The binder, a nanobody, covers a surface of a DUF736 domain-containing protein made of two loops and the strands beside them. One loop is rich in asparagine and the other in acidic residues, with a small nonpolar patch of valine and proline between them.

Target sequence: MATIGTFTKNENGVGFTGAVKTLTLNVKTVKFVPTEGDSERGPDFRIFAAATEFGAAWKKTARETQREYLSVKLDDPSFPAPIYASLVEAEDGSGHNLIWSRRSGD

Starting nanobody: QVQLVESGGGMVQPGGSLRLSCAASGFTFSNYYMSWVRRAPGKGPEWVSTISSTGKRTWYADSVKGRFTISRDNAKNTLYLQMNSLKPEDTALYYCAASDLLDRFKHWGQGTQVTVSS

This is the structural model for those sequences.
């Protein structure tokens, strides 16, 4: 697992702003924008770099800890594969970390 | 001129209720997310609640969830906060604020005082 981004909750209490950095990505301003739709199965956030949407997020609750987090999918035609990550509040309350983990293909 | 004018504040006993209003003018109210933010004596600003531009989505701070209800009437350019089961901890100056891109508060009101005491 790796931290690939850091985010802060926006001052109006909704959405997040931060950055995503990997060896091949360096997206300096990334925004989680709450959806306006009412679909229960649709994402809770759409994820943008400037005007370019490249991801979505869904609210989840971890079964073992009961902590809320966001399940995040990032995808763009320039990516060799989608990036799956979790947005999790830091233990010290300083912000939110985007934590990547490799999915098993089987 | 952009204006946000809060009203409906006052003194109330614990357990009581108040309804705050915020009248908006000078901008297209229905294009903005609207929020209530409060400042208690000796403290910095604390976000209370936000409502989406259409009113379909609402968000609340944990400290007020279940007691406060945010709403808006886009035909009247007015934001509301129904405050029930008020506690002394809710004593603060309450501001309404507008954000146009979910980024920063762009417009602020002058605030209305809410005092909850015996």
């Amino acid at each position: 697992m790796a931290t690939i981004g850091t985010f802060t909750k926006n001052e109006n209490g909704v959405g997040f702003t931060g950055a995503v950095k990997t060896l091949t990505l360096n997206v300096k301003t990334v925004k989680f924008v709450p959806t306006e739709g009412d679909s229960e199965r649709g994402p809770d956030f759409r994820i943008f770099a400037a005007a370019t949407e490249f991801g979505a997020a869904w609210k989840k609750t971890a079964r073992e800890t009961q902590r809320e987090y966001l399940s995040v999918k990032l995808d763009d035609p320039s990516f060799p594969a989608p990036i799956y990550a979790s947005l999790v509040e830091a233990e010290d309350g300083s912000g939110h970390n985007l934590i990547w983990s490799r999915r098993s293909g089987d | 001129q952009v204006q946000l004018v809060e009203s409906g504040g006052g003194m109330v006993q614990p357990g009581g209720s108040l309804r705050l209003s915020c009248a908006a003018s000078g901008f297209t109210f229905s294009n903005y997310y609207m929020s209530w933010v409060r400042r208690a004596p000796g403290k910095g600003p604390e976000w209370v609640s936000t409502i989406s531009s259409t009113g379909k989505r609402t968000w609340y701070a944990d400290s007020v969830k279940g007691r406060f209800t945010i709403s808006r009437d886009n035909a009247k350019n007015t934001l509301y906060l129904q405050m029930n089961s008020l506690k002394p901890e809710d004593t603060a100056l309450y501001y309404c604020a507008a954000s146009d891109l979910l980024d920063r508060f762009k417009h602020w009101g002058q605030g209305t005082q809410v005092t909850v005491s015996s």

Residues are numbered sequentially along each chain, not by an antibody scheme, and the two target loops span N10 to V14 and T35 to D38. All structures come from a model, and the effects on binding are predicted from those structures rather than measured. Each mutant is built on and compared with the reference, the best design so far, which is initially the starting nanobody.

The first mutant combines D103->G and F105->I in CDR3. In the reference, D103 forms a salt bridge with target K31, and F105 lies against target E11 and N12. Computed binding goes up sharply, and the mutant becomes the reference. G103 only grazes the target's N10 to N12 stretch, I105 rests on E11, and binder L102 now meets target K31. Glycine may let CDR3 settle more comfortably against the loop, outweighing the lost salt bridge, although the effects of the two changes are not separated.

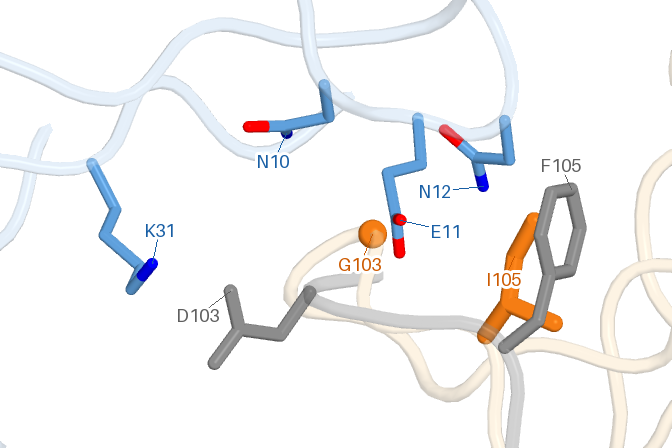
D103->G and F105->I with target N10, E11, N12 and K31; old side chains are gray, new ones orange and target residues blue. Only one of the repeated predictions is pictured each time, with dashes for its possible hydrogen bonds; the text counts only contacts that most of the models share.

The change I105->Y replaces an isoleucine whose only partner is target E11. The modelled interaction gets stronger, and Y105 is carried forward with G103 in the new reference. The tyrosine lies along target E11 and N12 and hydrogen-bonds to the E11 backbone. A broad ring with a polar tip probably suits this polar loop better than a branched hydrocarbon does.

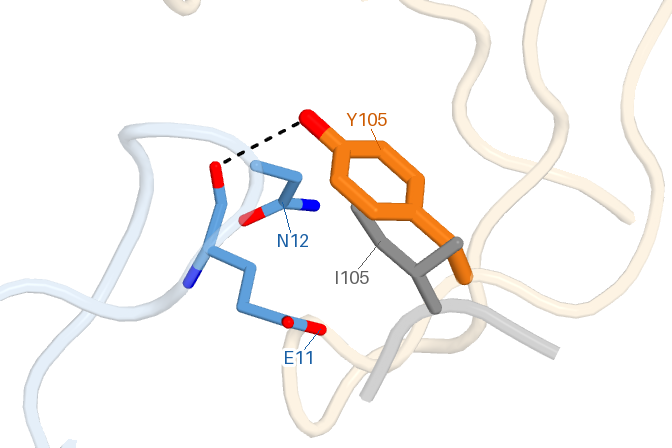
I105->Y with target E11 and N12.

Y105->H exchanges that tyrosine, with its packing and its bond to the target E11 backbone, for a smaller ring. The predicted effect is negative. H105 still contacts target E11 and N12, but now bonds to E11 through its own backbone. Histidine may lack the reach and surface that tyrosine offers here.

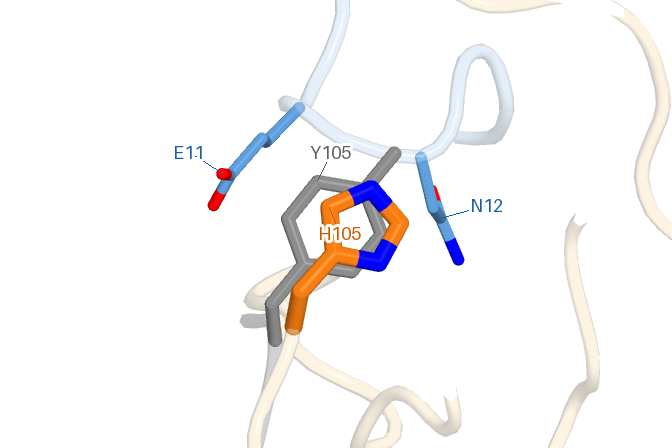
Y105->H with target E11 and N12.

S99->T and Y105->L alter two CDR3 residues facing the same loop, where S99 hydrogen-bonds to target N12 and Y105 covers E11 and N12. Computed binding goes down steeply. T99 keeps the serine's contacts, while L105 keeps the packing and, like histidine, bonds to target E11 through its own backbone. Either the missing ring or threonine's added methyl group could be responsible.

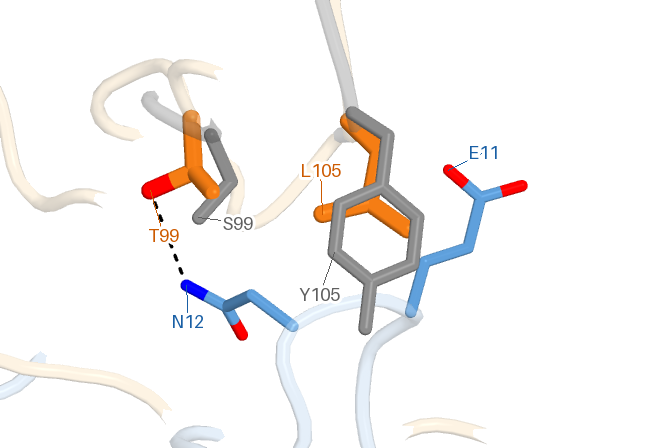
S99->T and Y105->L with target E11 and N12.

In CDR2, S53->R is paired with W59->Y. S53 lies at the edge of target E36, and W59 covers target V14 and P34. Computed binding is essentially unchanged, so the reference stays. R53 gains a salt bridge to E36, but binder T54 loses its hydrogen bond to that glutamate, and Y59 reaches V14 without P34. The gains and losses may simply cancel.

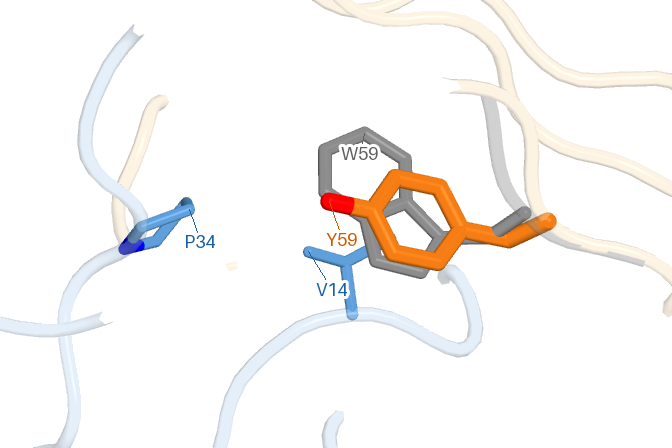
W59->Y with target V14 and P34.

T54->R and R57->L move an arginine within CDR2. T54 hydrogen-bonds to target E36, while R57 leans on E36, bonds to the backbones of target T35 and D44, and forms a salt bridge with D44. The modelled interaction gets much weaker. R54 makes hydrogen bonds with E36, but L57 keeps only the packing against it. The likely cost is the loss of the links to T35 and D44, which the relocated charge does not restore.

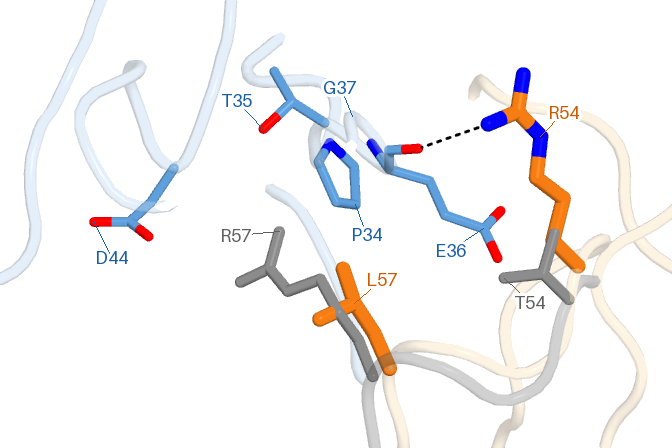
T54->R and R57->L with target P34 to G37 and D44.

S52->Y enlarges a CDR2 serine that only brushes target E36. Computed binding goes down. Y52 spreads over target P34, T35 and E36, and binder K56 gains a salt bridge to E36. These added contacts do not explain the decline.

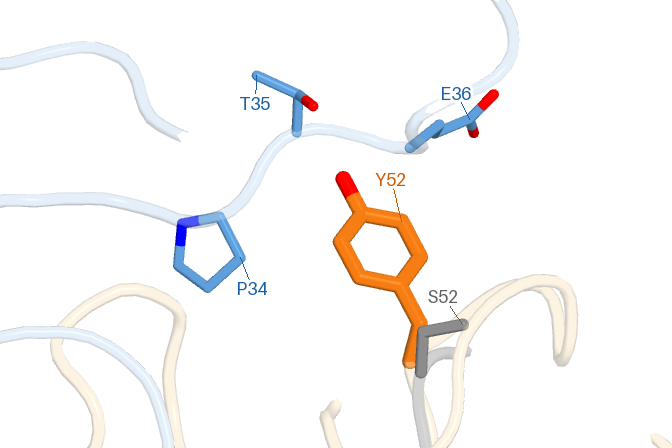
S52->Y with target P34, T35 and E36.

Y105->G removes the side chain that lies along target E11 and N12. The predicted effect is strongly negative. G105 retains only a marginal contact with E11. Because this change is made alone, it suggests that the tyrosine side chain supplies much of the hold on this loop, though added backbone flexibility may also count.

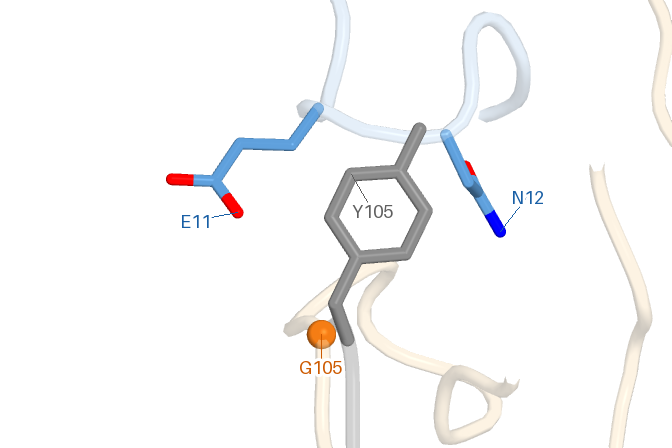
Y105->G with target E11 and N12.

T50->F accompanies R57->S. In the reference, T50 bonds to the target N12 backbone and touches V14, while R57 engages target T35, E36 and D44. Computed binding falls a long way. The nanobody adopts a different pose, with F50 against target G13 and S57 just reaching target G93. Removing hydrogen bonds to both loops at once, and adding a bulky ring, plausibly undermines the earlier arrangement.

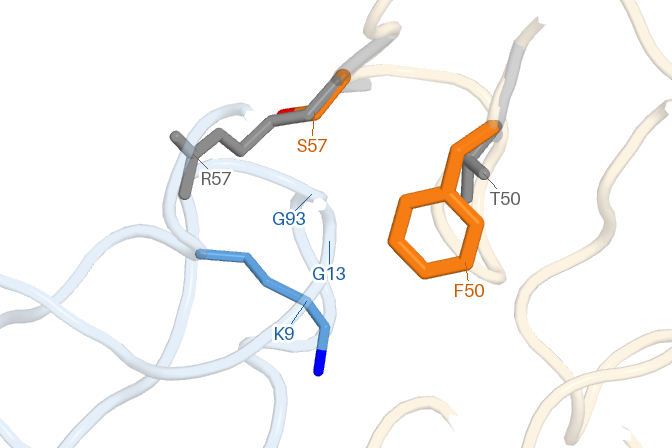
T50->F and R57->S with target K9, G13 and G93, the old binder overlaid on the new pose.

R57->S is also combined with D100->S. R57 ties CDR2 to target T35 and D44, whereas D100 in CDR3 hardly meets target N12. The result is a much weaker modelled interaction. S57 only skims T35, S100 remains peripheral, and binder K56 loses its salt bridge to target D38. The contacts point to position 57 as the likelier cause, since serine has neither the length nor the charge to pair with D44.

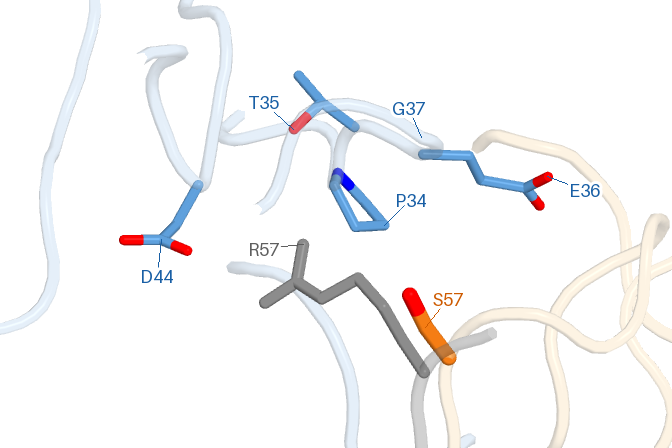
R57->S with target P34 to G37 and D44.

S52->Q and L102->W add bulk to CDR2 and CDR3. S52 sits near target E36, and L102 rests against target K31 while its backbone bonds to N10. The predicted effect is large and negative. The model cannot place this mutant reliably, so no new contacts can be assigned. Crowding at either position is a possible explanation.

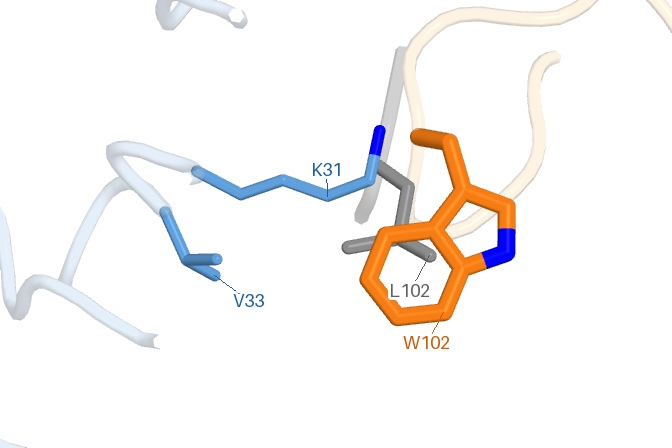
L102->W with target K31 and V33, the mutant overlaid on the reference pose.

Another mutant joins S99->T to Y105->R, replacing the serine bonded to target N12 and the tyrosine bonded to the target E11 backbone. Computed binding drops markedly. T99 again preserves the contacts with N12, but R105 finds no stable partner, despite the nearby negative charge of E11. This suggests that ring packing matters more here than opposite charge, although threonine may share the blame.

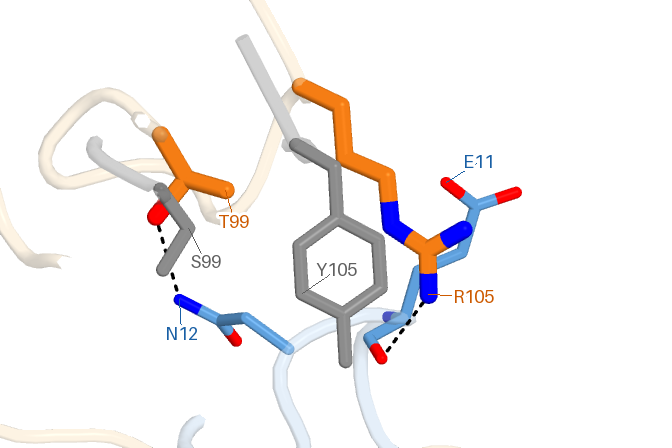
S99->T and Y105->R with target E11 and N12.

G103->N puts a side chain on the glycine that lightly touches target N10, E11 and N12. The modelled interaction becomes far weaker. N103 presses against N10 and N12 and hydrogen-bonds to N12, but the backbone of binder L102 loses its bond to N10. A side chain here may disturb the fit of CDR3, which would agree with the gain seen when aspartate is replaced in the first mutant.

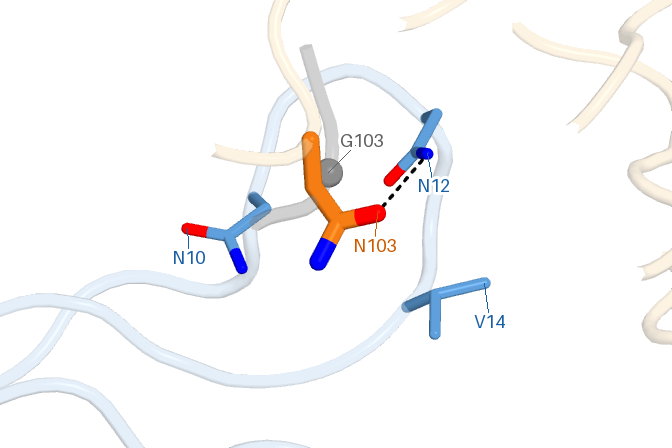
G103->N with target N10, N12 and V14.

W59->N substitutes a small amide for the tryptophan covering target V14 and P34. Computed binding goes down by a wide margin, and no dependable pose emerges. The nonpolar patch probably needs a broad aromatic face, which tyrosine, tolerated alongside S53->R, can partly provide and asparagine cannot.

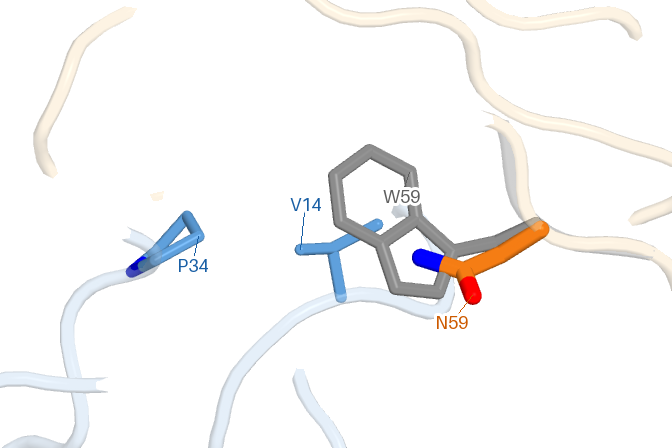
W59->N with target V14 and P34, the mutant overlaid on the reference pose.

In CDR1, Y33->D replaces a tyrosine that sits against target P34. The predicted effect is heavily negative. The nanobody's position on the target becomes uncertain. Aspartate removes a ring from the proline and brings negative charge near the acidic loop, and either could account for the result.

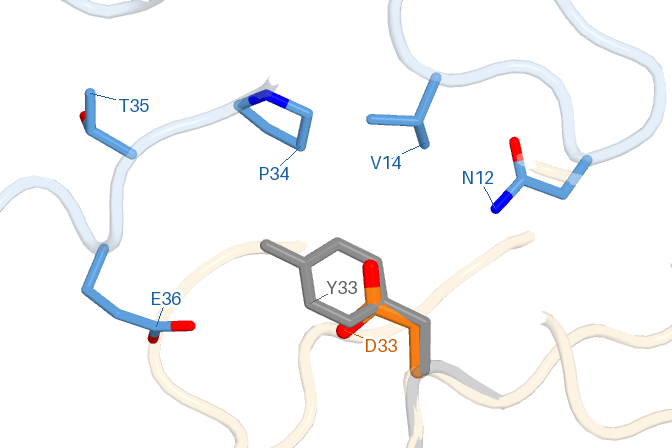
Y33->D with target N12, V14 and P34 to E36, the mutant overlaid on the reference pose.

S99->D and Y105->T change the binder residues that together contact target E11 and N12. Computed binding is much lower. D99 still hydrogen-bonds to N12 but no longer packs against it, T105 has no lasting contact, and binder L102 loses its backbone bond to target N10. New hydrogen bonds from CDR1 and CDR2 to target P34 and E36 apparently cannot make up for a looser CDR3.

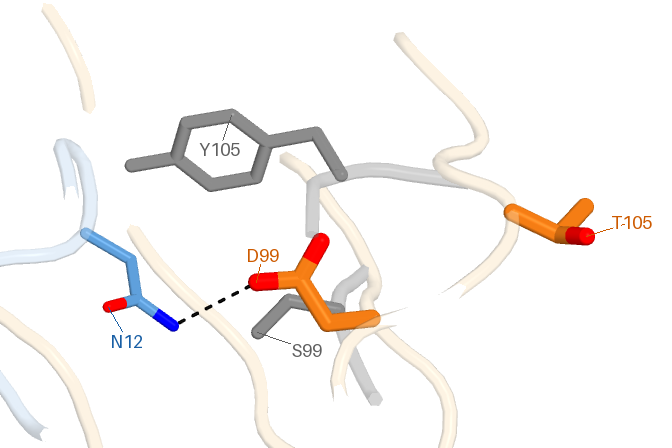
S99->D and Y105->T with target N12, the old binder overlaid on the new pose.

L102->S shortens the leucine that touches target K31 and bonds through its backbone to target N10. The modelled interaction gets weaker. S102 keeps the backbone bond but gives up the contact with K31. Leucine probably contributes by covering the hydrocarbon part of the lysine side chain.

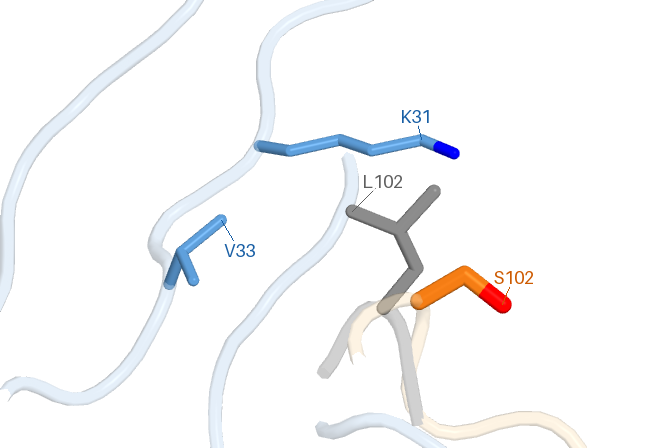
L102->S with target K31 and V33.

R57->L and D100->E replace the arginine bound to target T35 and D44 and the aspartate at the fringe of target N12. There is a large fall in computed binding. L57 retains only packing with target E36, and E100 is as marginal as D100. Every mutant lacking R57 fares far worse in the predictions, which implicates its salt bridge and hydrogen bonds, although each also carries a second change.

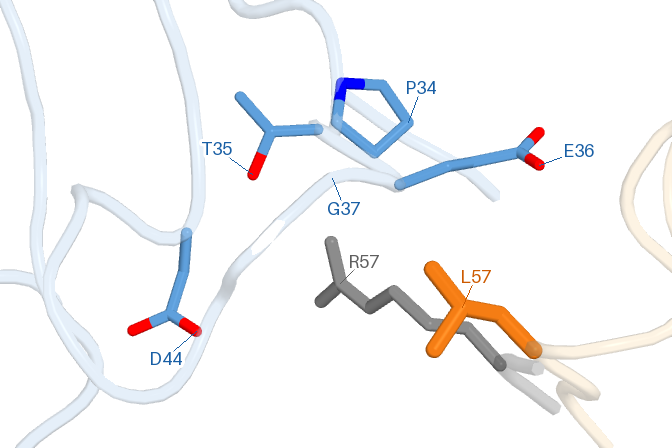
R57->L with target P34 to G37 and D44.

K56->Y replaces a CDR2 lysine that forms a salt bridge with target D38. The predicted effect is sharply negative. The nanobody docks differently, with Y56 against target G93 and S94. The charge pair may help keep CDR2 aligned with the acidic loop, and the tyrosine's new contacts appear to be a poor substitute.

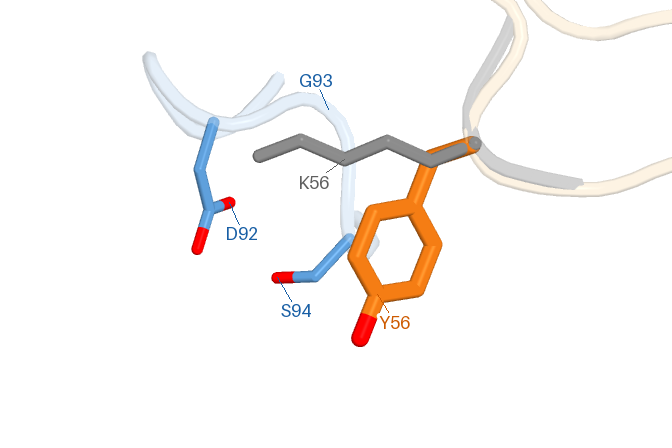
K56->Y with target D92, G93 and S94, the old binder overlaid on the new pose.

The best design overall is the second mutant, which differs from the start by D103->G and F105->Y. Its computed binding is far stronger than that of the starting nanobody, and its interface is predicted with confidence.

Final nanobody: QVQLVESGGGMVQPGGSLRLSCAASGFTFSNYYMSWVRRAPGKGPEWVSTISSTGKRTWYADSVKGRFTISRDNAKNTLYLQMNSLKPEDTALYYCAASDLLGRYKHWGQGTQVTVSS

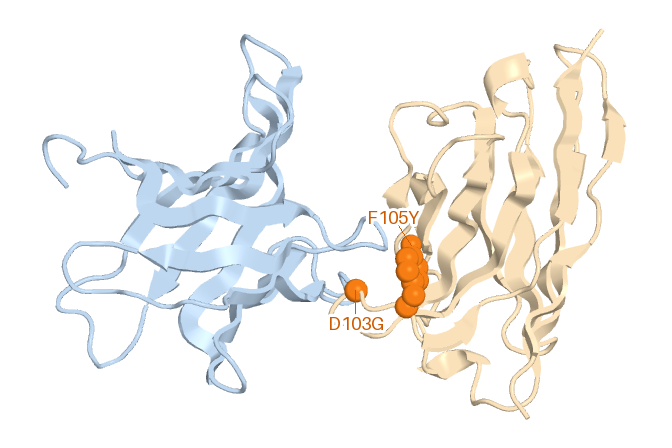
The final complex, with the target pale blue, the binder pale orange and the side chains that differ from the start as orange spheres.

The predictions favor a binder that holds both target loops and covers the patch between them. Against target N10 to N12, they prefer a CDR3 with tyrosine at 105, glycine at 103 and leucine at 102, the last also covering target K31. Binder S99, W47 and T50 supply hydrogen bonds to target N12, though none is tested alone. The target's V14 and P34 patch is best served by aromatic residues at binder positions 33 and 59. On the acidic side, long, positively charged side chains are favored, with binder K56 paired to target D38 and binder R57 to target D44.

The predictions argue against small or nonaromatic residues at binder position 105, asparagine and probably other side chains at 103, bulk at 52, small polar or acidic replacements for the rings at 33 and 59, and loss of charge at 56 or 57. Extra contacts with target E36 appear in many mutants without raising computed binding, so they are not worth pursuing at the expense of these positions.